How can a small protein hold a surface where greasy methionines and leucines lie among charged side chains? That is the problem posed by this largely helical site on hemerythrin from Pseudomonadota: covering the nonpolar groups also means accommodating the charges beside them.

Target sequence: MNIYEALRESHDEQRKLCAELLASEPNAQLRKQMFKSLKVELEAHAAAEERFLYCPIMMEDAGLSISRHALSEHHEMEEMMEELTTNDPTVQGWLTRAKALCDKVNHHLDEEEKAFFQLSGKLLSDKQKNSLATDYLADFKRMKIKYSN

Starting minibinder, 74 residues: MIDKALKDIRKVLDKHPELKKAKKVFDEMEKSYKKSGKLSKQNLEKLYLVFLALKDYDLAGKVIKVFKGKVLKQ

Folding the sequences together gives this model.
């Protein structure tokens, strides 16, 4: 398994969790549970991805601009998640903000799979792609435990 | 101020063995600074972004502030 196959597993889970969160609209308890699951997946994925894909790529001059953009998008999603975390899911406008987060997630994932993966694939050897997958998966599992508290 | 910042950067990078390329970028940056008193803009930004990825926002801001005016013009 290479780093891109490993990342796509989490991307697919994030898309699924976004769809499930938005489908939970009439049920505040399910909404809360789905948001917690999405937040854990997003935060663990972003932390491991930044360490084991973005960091090595941004050390290359060719990868610096696209990595800066990707980190900025992760930071924006972080702020959106914090706003949702501090508000009760029954508060008016909460679901509108949850939809905005999910739209941002889907846009980020699509852009990353189209552009970041293609560019970074030119900068990494096959051996690096495989070793980064091992490192990413280990860190992702650790971070999921940390954020599930 | 600059000597302390260089020490602080090295200390954080040493805690992260996965950041070998960032340590090499820092080594080059430190060598350039000691030789000419100037830094590459790209290397400074690379280190700034690494500290953002590590969630070390105090050090990220310090990197930019302390080396302001020390960047090589291109």
């Amino acid at each position: 398994m290479n780093i891109y196959e490993a990342l796509r597993e989490s991307h697919d889970e994030q898309r699924k969790l976004c769809a499930e969160l938005l489908a939970s609209e009439p049920n505040a308890q399910l909404r809360k549970q789905m948001f917690k699951s999405l937040k854990v997946e997003l935060e663990a994925h972003a932390a491991a991805e930044e360490r084991f894909l973005y960091c090595p790529i941004m050390m290359e001059d060719a990868g610096l601009s696209i990595s800066r953009h990707a980190l900025s998008e992760h930071h924006e999603m972080e702020e959106m998640m914090e706003e949702l975390t501090t508000n009760d899911p029954t508060v008016q406008g909460w679901l509108t903000r949850a939809k905005a987060l999910c739209d941002k997630v889907n846009h980020h994932l699509d852009e990353e799979e189209k552009a970041f993966f293609q560019l970074s694939g030119k900068l990494l050897s096959d051996k690096q792609k495989n070793s980064l997958a091992t490192d990413y998966l280990a860190d992702f599992k650790r971070m999921k435990i940390k954020y599930s508290n | 101020m600059i000597d302390k910042a260089l020490k602080d950067i090295r200390k954080v990078l040493d805690k992260h063995p996965e950041l070998k390329k960032a340590k090499k970028v820092f080594d080059e940056m430190e060598k350039s600074y000691k030789k000419s008193g100037k830094l590459s803009k790209q290397n400074l930004e690379k280190l700034y972004l690494v500290f953002l990825a590590l969630k070390d926002y105090d050090l990220a801001g310090k990197v930019i502030k302390v080396f302001k005016g020390k960047v090589l013009k291109q």

Every structure and every effect on binding here is computed, not measured.

At the start, the binder's third helix lays Leu49 and Val50 against target Met58, while binder Lys21, Glu45, Lys46 and Lys55 form salt bridges with the target. Each candidate is made from, and compared with, the working design, meaning the best binder so far.

Problem: Would Ala53→Glu strengthen how the binder grips the target?

Solution: No, the predicted grip is far weaker. Ala53, in helix 3, only grazes target Glu50, Cys55 and Leu71, and with glutamate no reliable binding arrangement emerges. Repulsion from target Glu50 is a plausible cause.

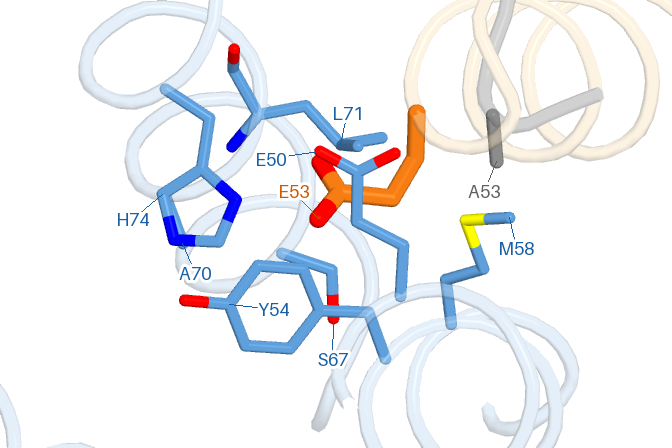
Ala53→Glu overlaid on the earlier pose, with the old side chain gray, the new one orange, and target residues including Glu50, Met58 and Leu71 blue. Only one of the repeated predictions is pictured each time, with dashes for its possible hydrogen bonds; the discussion ignores those that don't recur across predictions.

Problem: Does the candidate with Val50→Leu, Ala53→Tyr and Lys55→Tyr enhance binding?

Solution: No, predicted binding falls sharply, and the binder's placement becomes uncertain. Tyrosine cannot replace the salt bridges from loop residue Lys55 to target Glu50 and Glu78, and the added bulk may crowd helix 3, but the changes cannot be judged separately.

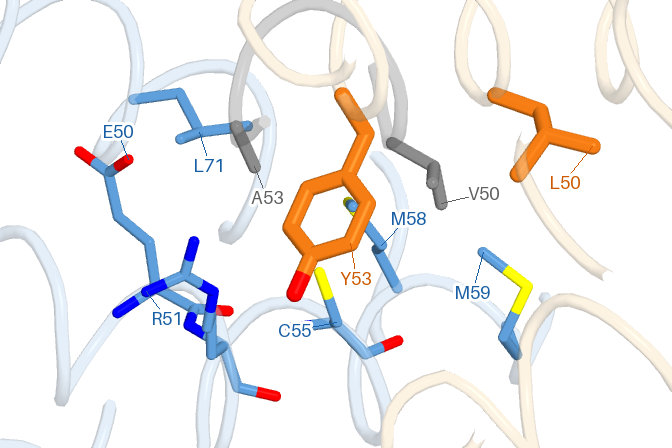
Ala53→Tyr and Val50→Leu overlaid on the earlier pose, near target Cys55, Met58 and Met59.

Problem: Do Glu18→Asp, Leu19→Ala and Glu45→Met hurt binding?

Solution: Yes, modelled binding suffers badly, with no dependable complex. Binder loop residues Glu18 and Leu19 originally rest on target Phe52 and Cys55, and Glu45 pairs with target Arg68. Both the shorter side chains and the lost charge could contribute.

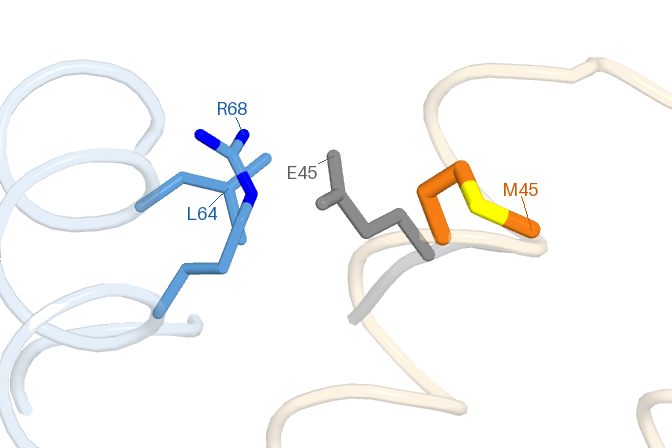
Glu45→Met overlaid on the earlier pose, beside target Leu64 and Arg68.

Problem: What is the expected outcome of Val25→Leu, Ala53→Arg and Lys55→Tyr?

Solution: Probably much diminished binding, without a trustworthy arrangement. Val25, in helix 2, originally lies against target Met59. Fitting a long, charged arginine into alanine's place may be costly, as may losing the Lys55 salt bridges.

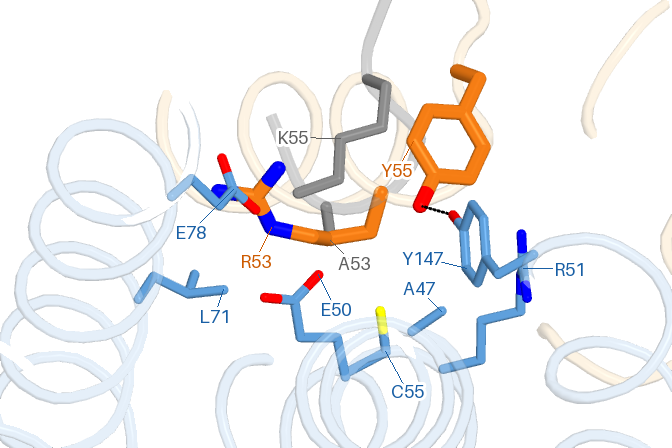
Ala53→Arg and Lys55→Tyr, with target Glu50, Arg51, Leu71 and Glu78.

Problem: Do Ala22→Leu, Leu49→Pro and Tyr57→Phe strengthen binding?

Solution: No, predicted binding gets far weaker, with no clear docking position. Binder Ala22 and Tyr57 merely brush the target, whereas Leu49 lies against target Met58, Arg68 and Leu71. Proline may disrupt that packing and helix 3 itself, though it is not tested alone.

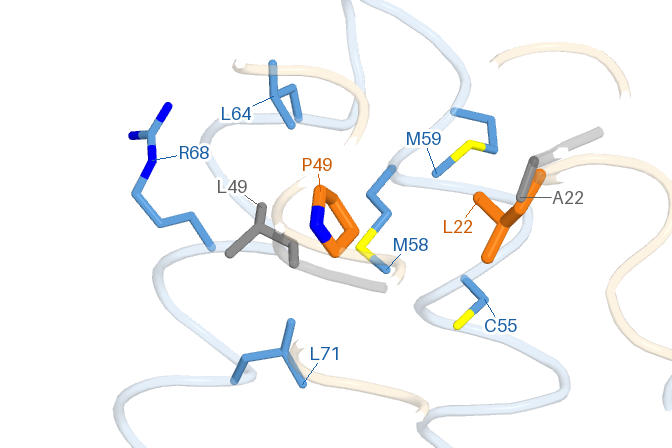
Leu49→Pro and Ala22→Leu overlaid on the earlier pose, near target Met58, Met59, Arg68 and Leu71.

Problem: What verdict would you give Leu19→Trp, Lys21→Ala and Ala53→Asn?

Solution: Unfavourable; computed binding drops steeply and the complex is ill defined. Alanine cannot keep the salt bridge from Lys21 to target Glu60, while bulky tryptophan and polar asparagine may fit poorly near target Cys55. Any of these could matter.

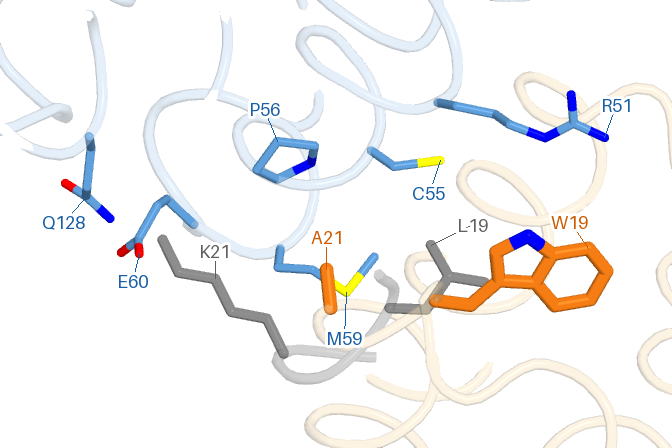
Lys21→Ala and Leu19→Trp overlaid on the earlier pose, near target Cys55, Met59 and Glu60.

Problem: Would Glu45→Tyr strengthen the binder's grip?

Solution: No, it weakens the predicted grip. Glu45, in helix 3, touches target Leu64 and pairs with Arg68. With tyrosine the binder sits differently, and the ring meets target Cys55 and Met59, suggesting that the charge pair helps position the helix.

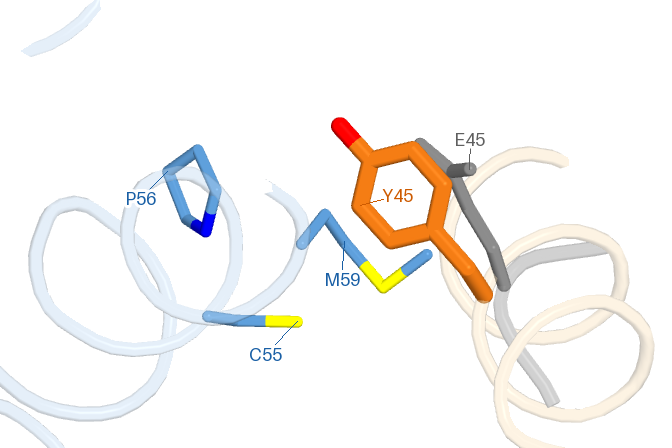
Glu45→Tyr, with the old binder overlaid on the new pose, near target Cys55, Pro56 and Met59.

Problem: Does the Leu49→Phe candidate enhance binding?

Solution: No, it greatly reduces modelled binding and leaves the binder's position in doubt. Both residues are hydrophobic, so the rigid ring probably fits less well than leucine among target Met58, Arg68 and Leu71.

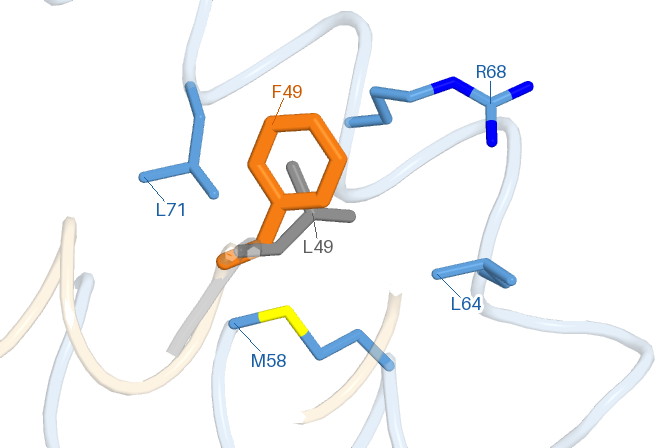
Leu49→Phe, with target Met58, Leu64, Arg68 and Leu71.

Problem: Does Leu47→Met hurt binding?

Solution: No, it is predicted to help, and this candidate replaces the start as the working design. Leu47, in helix 3, has no consistent contact with the target, while flexible methionine just reaches target Met59. So light a touch hardly explains the gain.

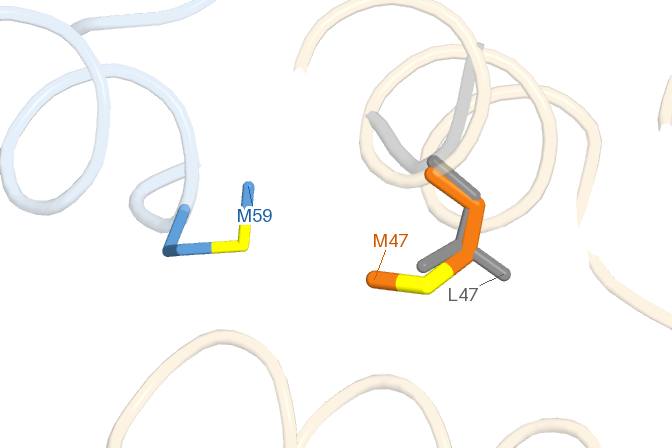
Leu47→Met, with target Met59.

Problem: What is the expected outcome of Lys21→Thr, Glu45→Leu and Ala53→Tyr?

Solution: Probably far poorer binding, with no convincing complex. The changes remove the charges that pair with target Glu60 and Arg68 and again put a large ring at binder position 53. Their separate costs are unknown.

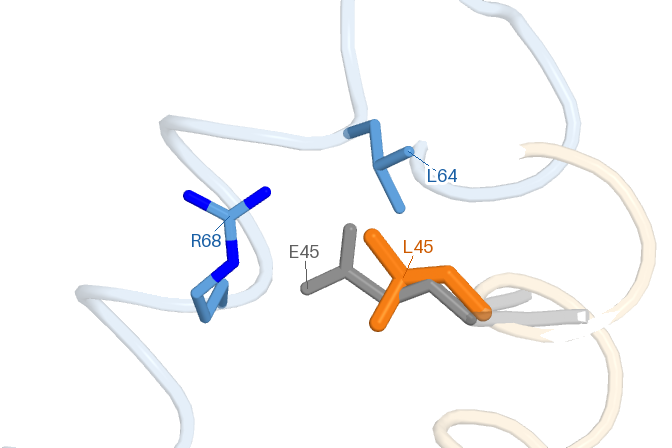
Glu45→Leu overlaid on the earlier pose, beside target Leu64 and Arg68.

Problem: Does Ala53→Ile strengthen binding?

Solution: Yes, it strengthens predicted binding and joins the working design. Where alanine only skims the surface, isoleucine nestles against target Glu50, Arg51, Cys55, Met58 and Leu71. A medium-sized nonpolar side chain seems to fill spare room, outweighing the lost contacts of binder Val50 with target Met59 and binder Lys55 with target Glu50.

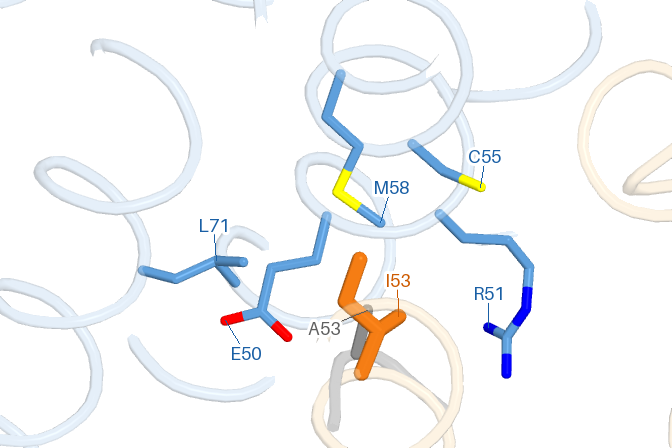
Ala53→Ile, with target Glu50, Arg51, Cys55, Met58 and Leu71.

Problem: What verdict would you give Leu19→Val, Gln42→Met and Leu49→Phe?

Solution: Unfavourable; computed binding goes down. All three positions keep their partners, and Met42 adds target Asp61. However, binder Val50 shifts from target Met58 to Met59, and binder Glu45 and Lys46 lose some packing. Phe49 is the likeliest cause, given its earlier result alone.

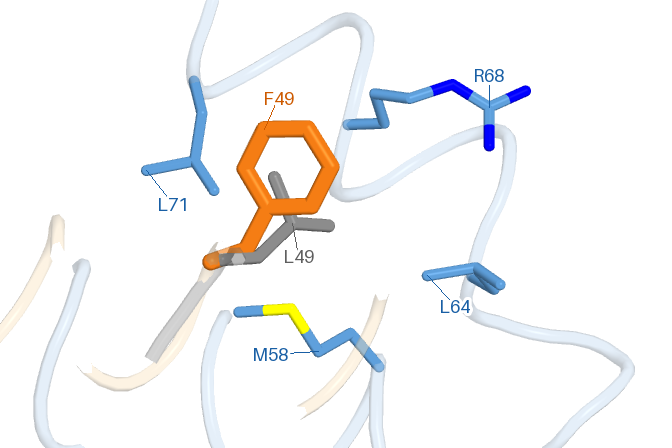
Leu49→Phe, beside target Met58, Leu64, Arg68 and Leu71.

Problem: Would Gln42→Asn tighten the binder's grip?

Solution: No, predicted binding stays roughly where it was, and the change is not kept. The shorter amide in helix 3 still meets target Leu64 and adds Asp61, apparently to little effect.

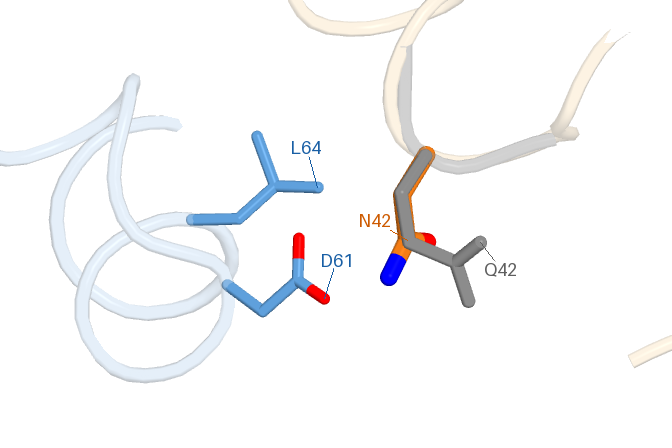
Gln42→Asn, with target Asp61 and Leu64.

Problem: Does the Glu45→Ile candidate enhance binding?

Solution: No, it sharply reduces modelled binding. Isoleucine rests against target Leu64 and Arg68 but cannot form the salt bridge, and binder Lys46 loses its packing against target Asp61. Nonpolar contact seems a poor substitute for the charge pair.

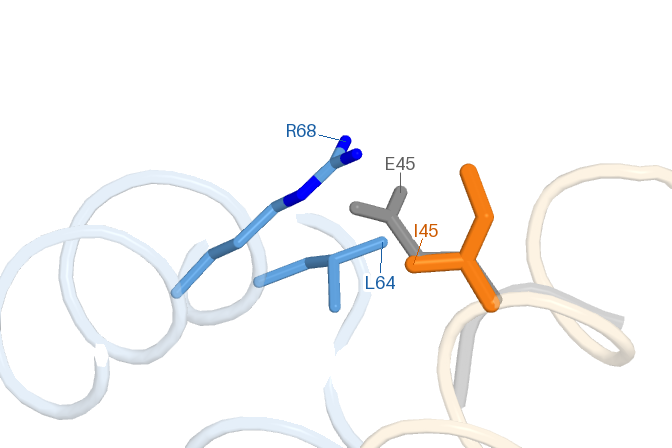
Glu45→Ile, with target Leu64 and Arg68.

Problem: Do Ile2→Val, Gln42→Asn and Lys55→Arg hurt binding?

Solution: No, they are predicted to help, and all three enter the working design. Arg55 pairs with both target Glu50 and Glu78, where lysine reaches only Glu78, although binder Glu18 loses a salt bridge to target Arg51. Position 2 makes no steady contact and Asn42 alone is neutral, so arginine is a plausible but unproven source of the gain.

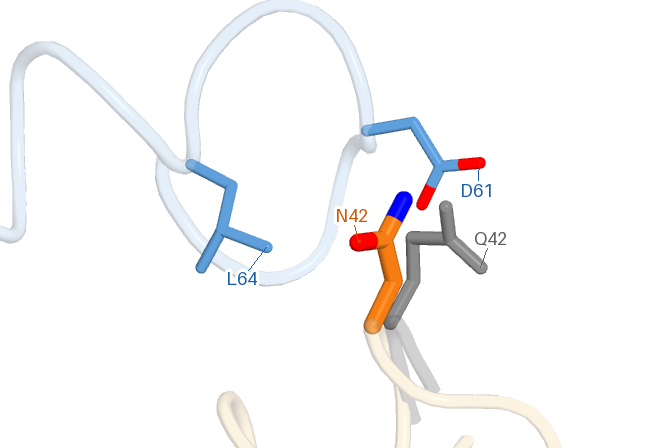
Gln42→Asn, beside target Asp61 and Leu64.

Problem: What is the expected outcome of Asn42→Gly, Leu49→Phe and Ile53→Val?

Solution: Probably much diminished binding. Glycine nearly lets go of target Leu64, and valine loses target Cys55 and Met58. Phe49 keeps leucine's partners, but binder Val50 again slips from target Met58 to Met59. All three changes may contribute.

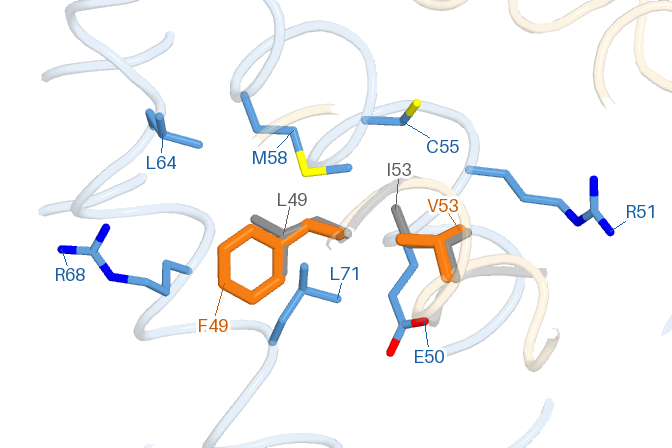
Ile53→Val and Leu49→Phe, with target Glu50, Cys55, Met58, Arg68 and Leu71.

Problem: Does Lys46→Arg strengthen binding?

Solution: No, predicted binding stays about the same, so lysine remains. Arginine preserves this helix 3 position's salt bridge to target Asp61, while its hydrogen bond moves from the target backbone at Met59 to Met58. Either long, positive side chain appears to serve.

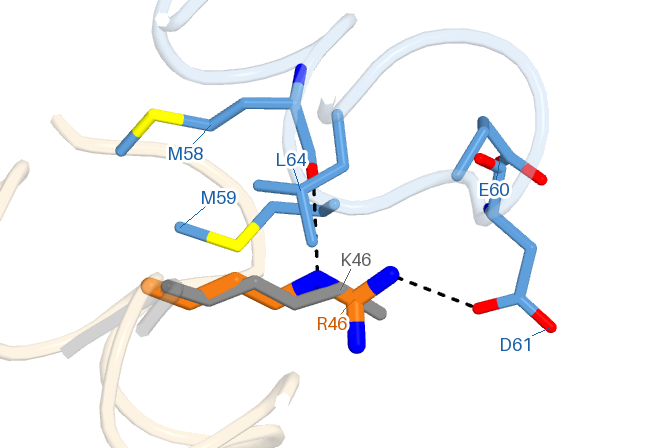
Lys46→Arg, with target Met58, Met59, Asp61 and Leu64.

The best design overall carries Ile2→Val, Gln42→Asn, Leu47→Met, Ala53→Ile and Lys55→Arg. It is predicted to bind far better than the start, through a confidently modelled interface.

Final sequence: MVDKALKDIRKVLDKHPELKKAKKVFDEMEKSYKKSGKLSKNNLEKMYLVFLILRDYDLAGKVIKVFKGKVLKQ

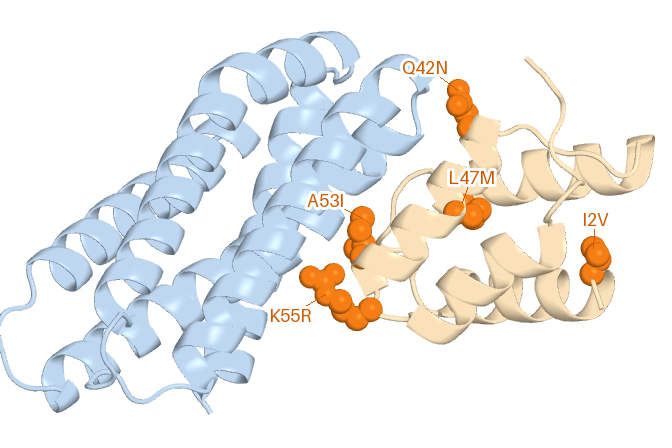
The whole final complex, with the target pale blue, the binder pale orange, and side chains that differ from the start as orange spheres.

The predictions favour aliphatic side chains at the centre of the interface: binder Leu49, Val50 and Ile53 cover the patch around target Met58 and Leu71. Binder Leu19, Ala22 and Val25 extend that cover over target Cys55 and Met59, and methionine at position 47 helps for unclear reasons.

Around this centre they favour complementary charges: binder Glu45 against target Arg68, lysine or arginine at 46 against target Asp61, Lys21 against target Glu60, and Arg55 against target Glu50 and Glu78. The evidence is clearest for Glu45. They argue against removing that charge, placing a ring at 49 or putting glutamate at 53. Other polar or bulky residues at 53 also fare badly, though they are tried only alongside other changes.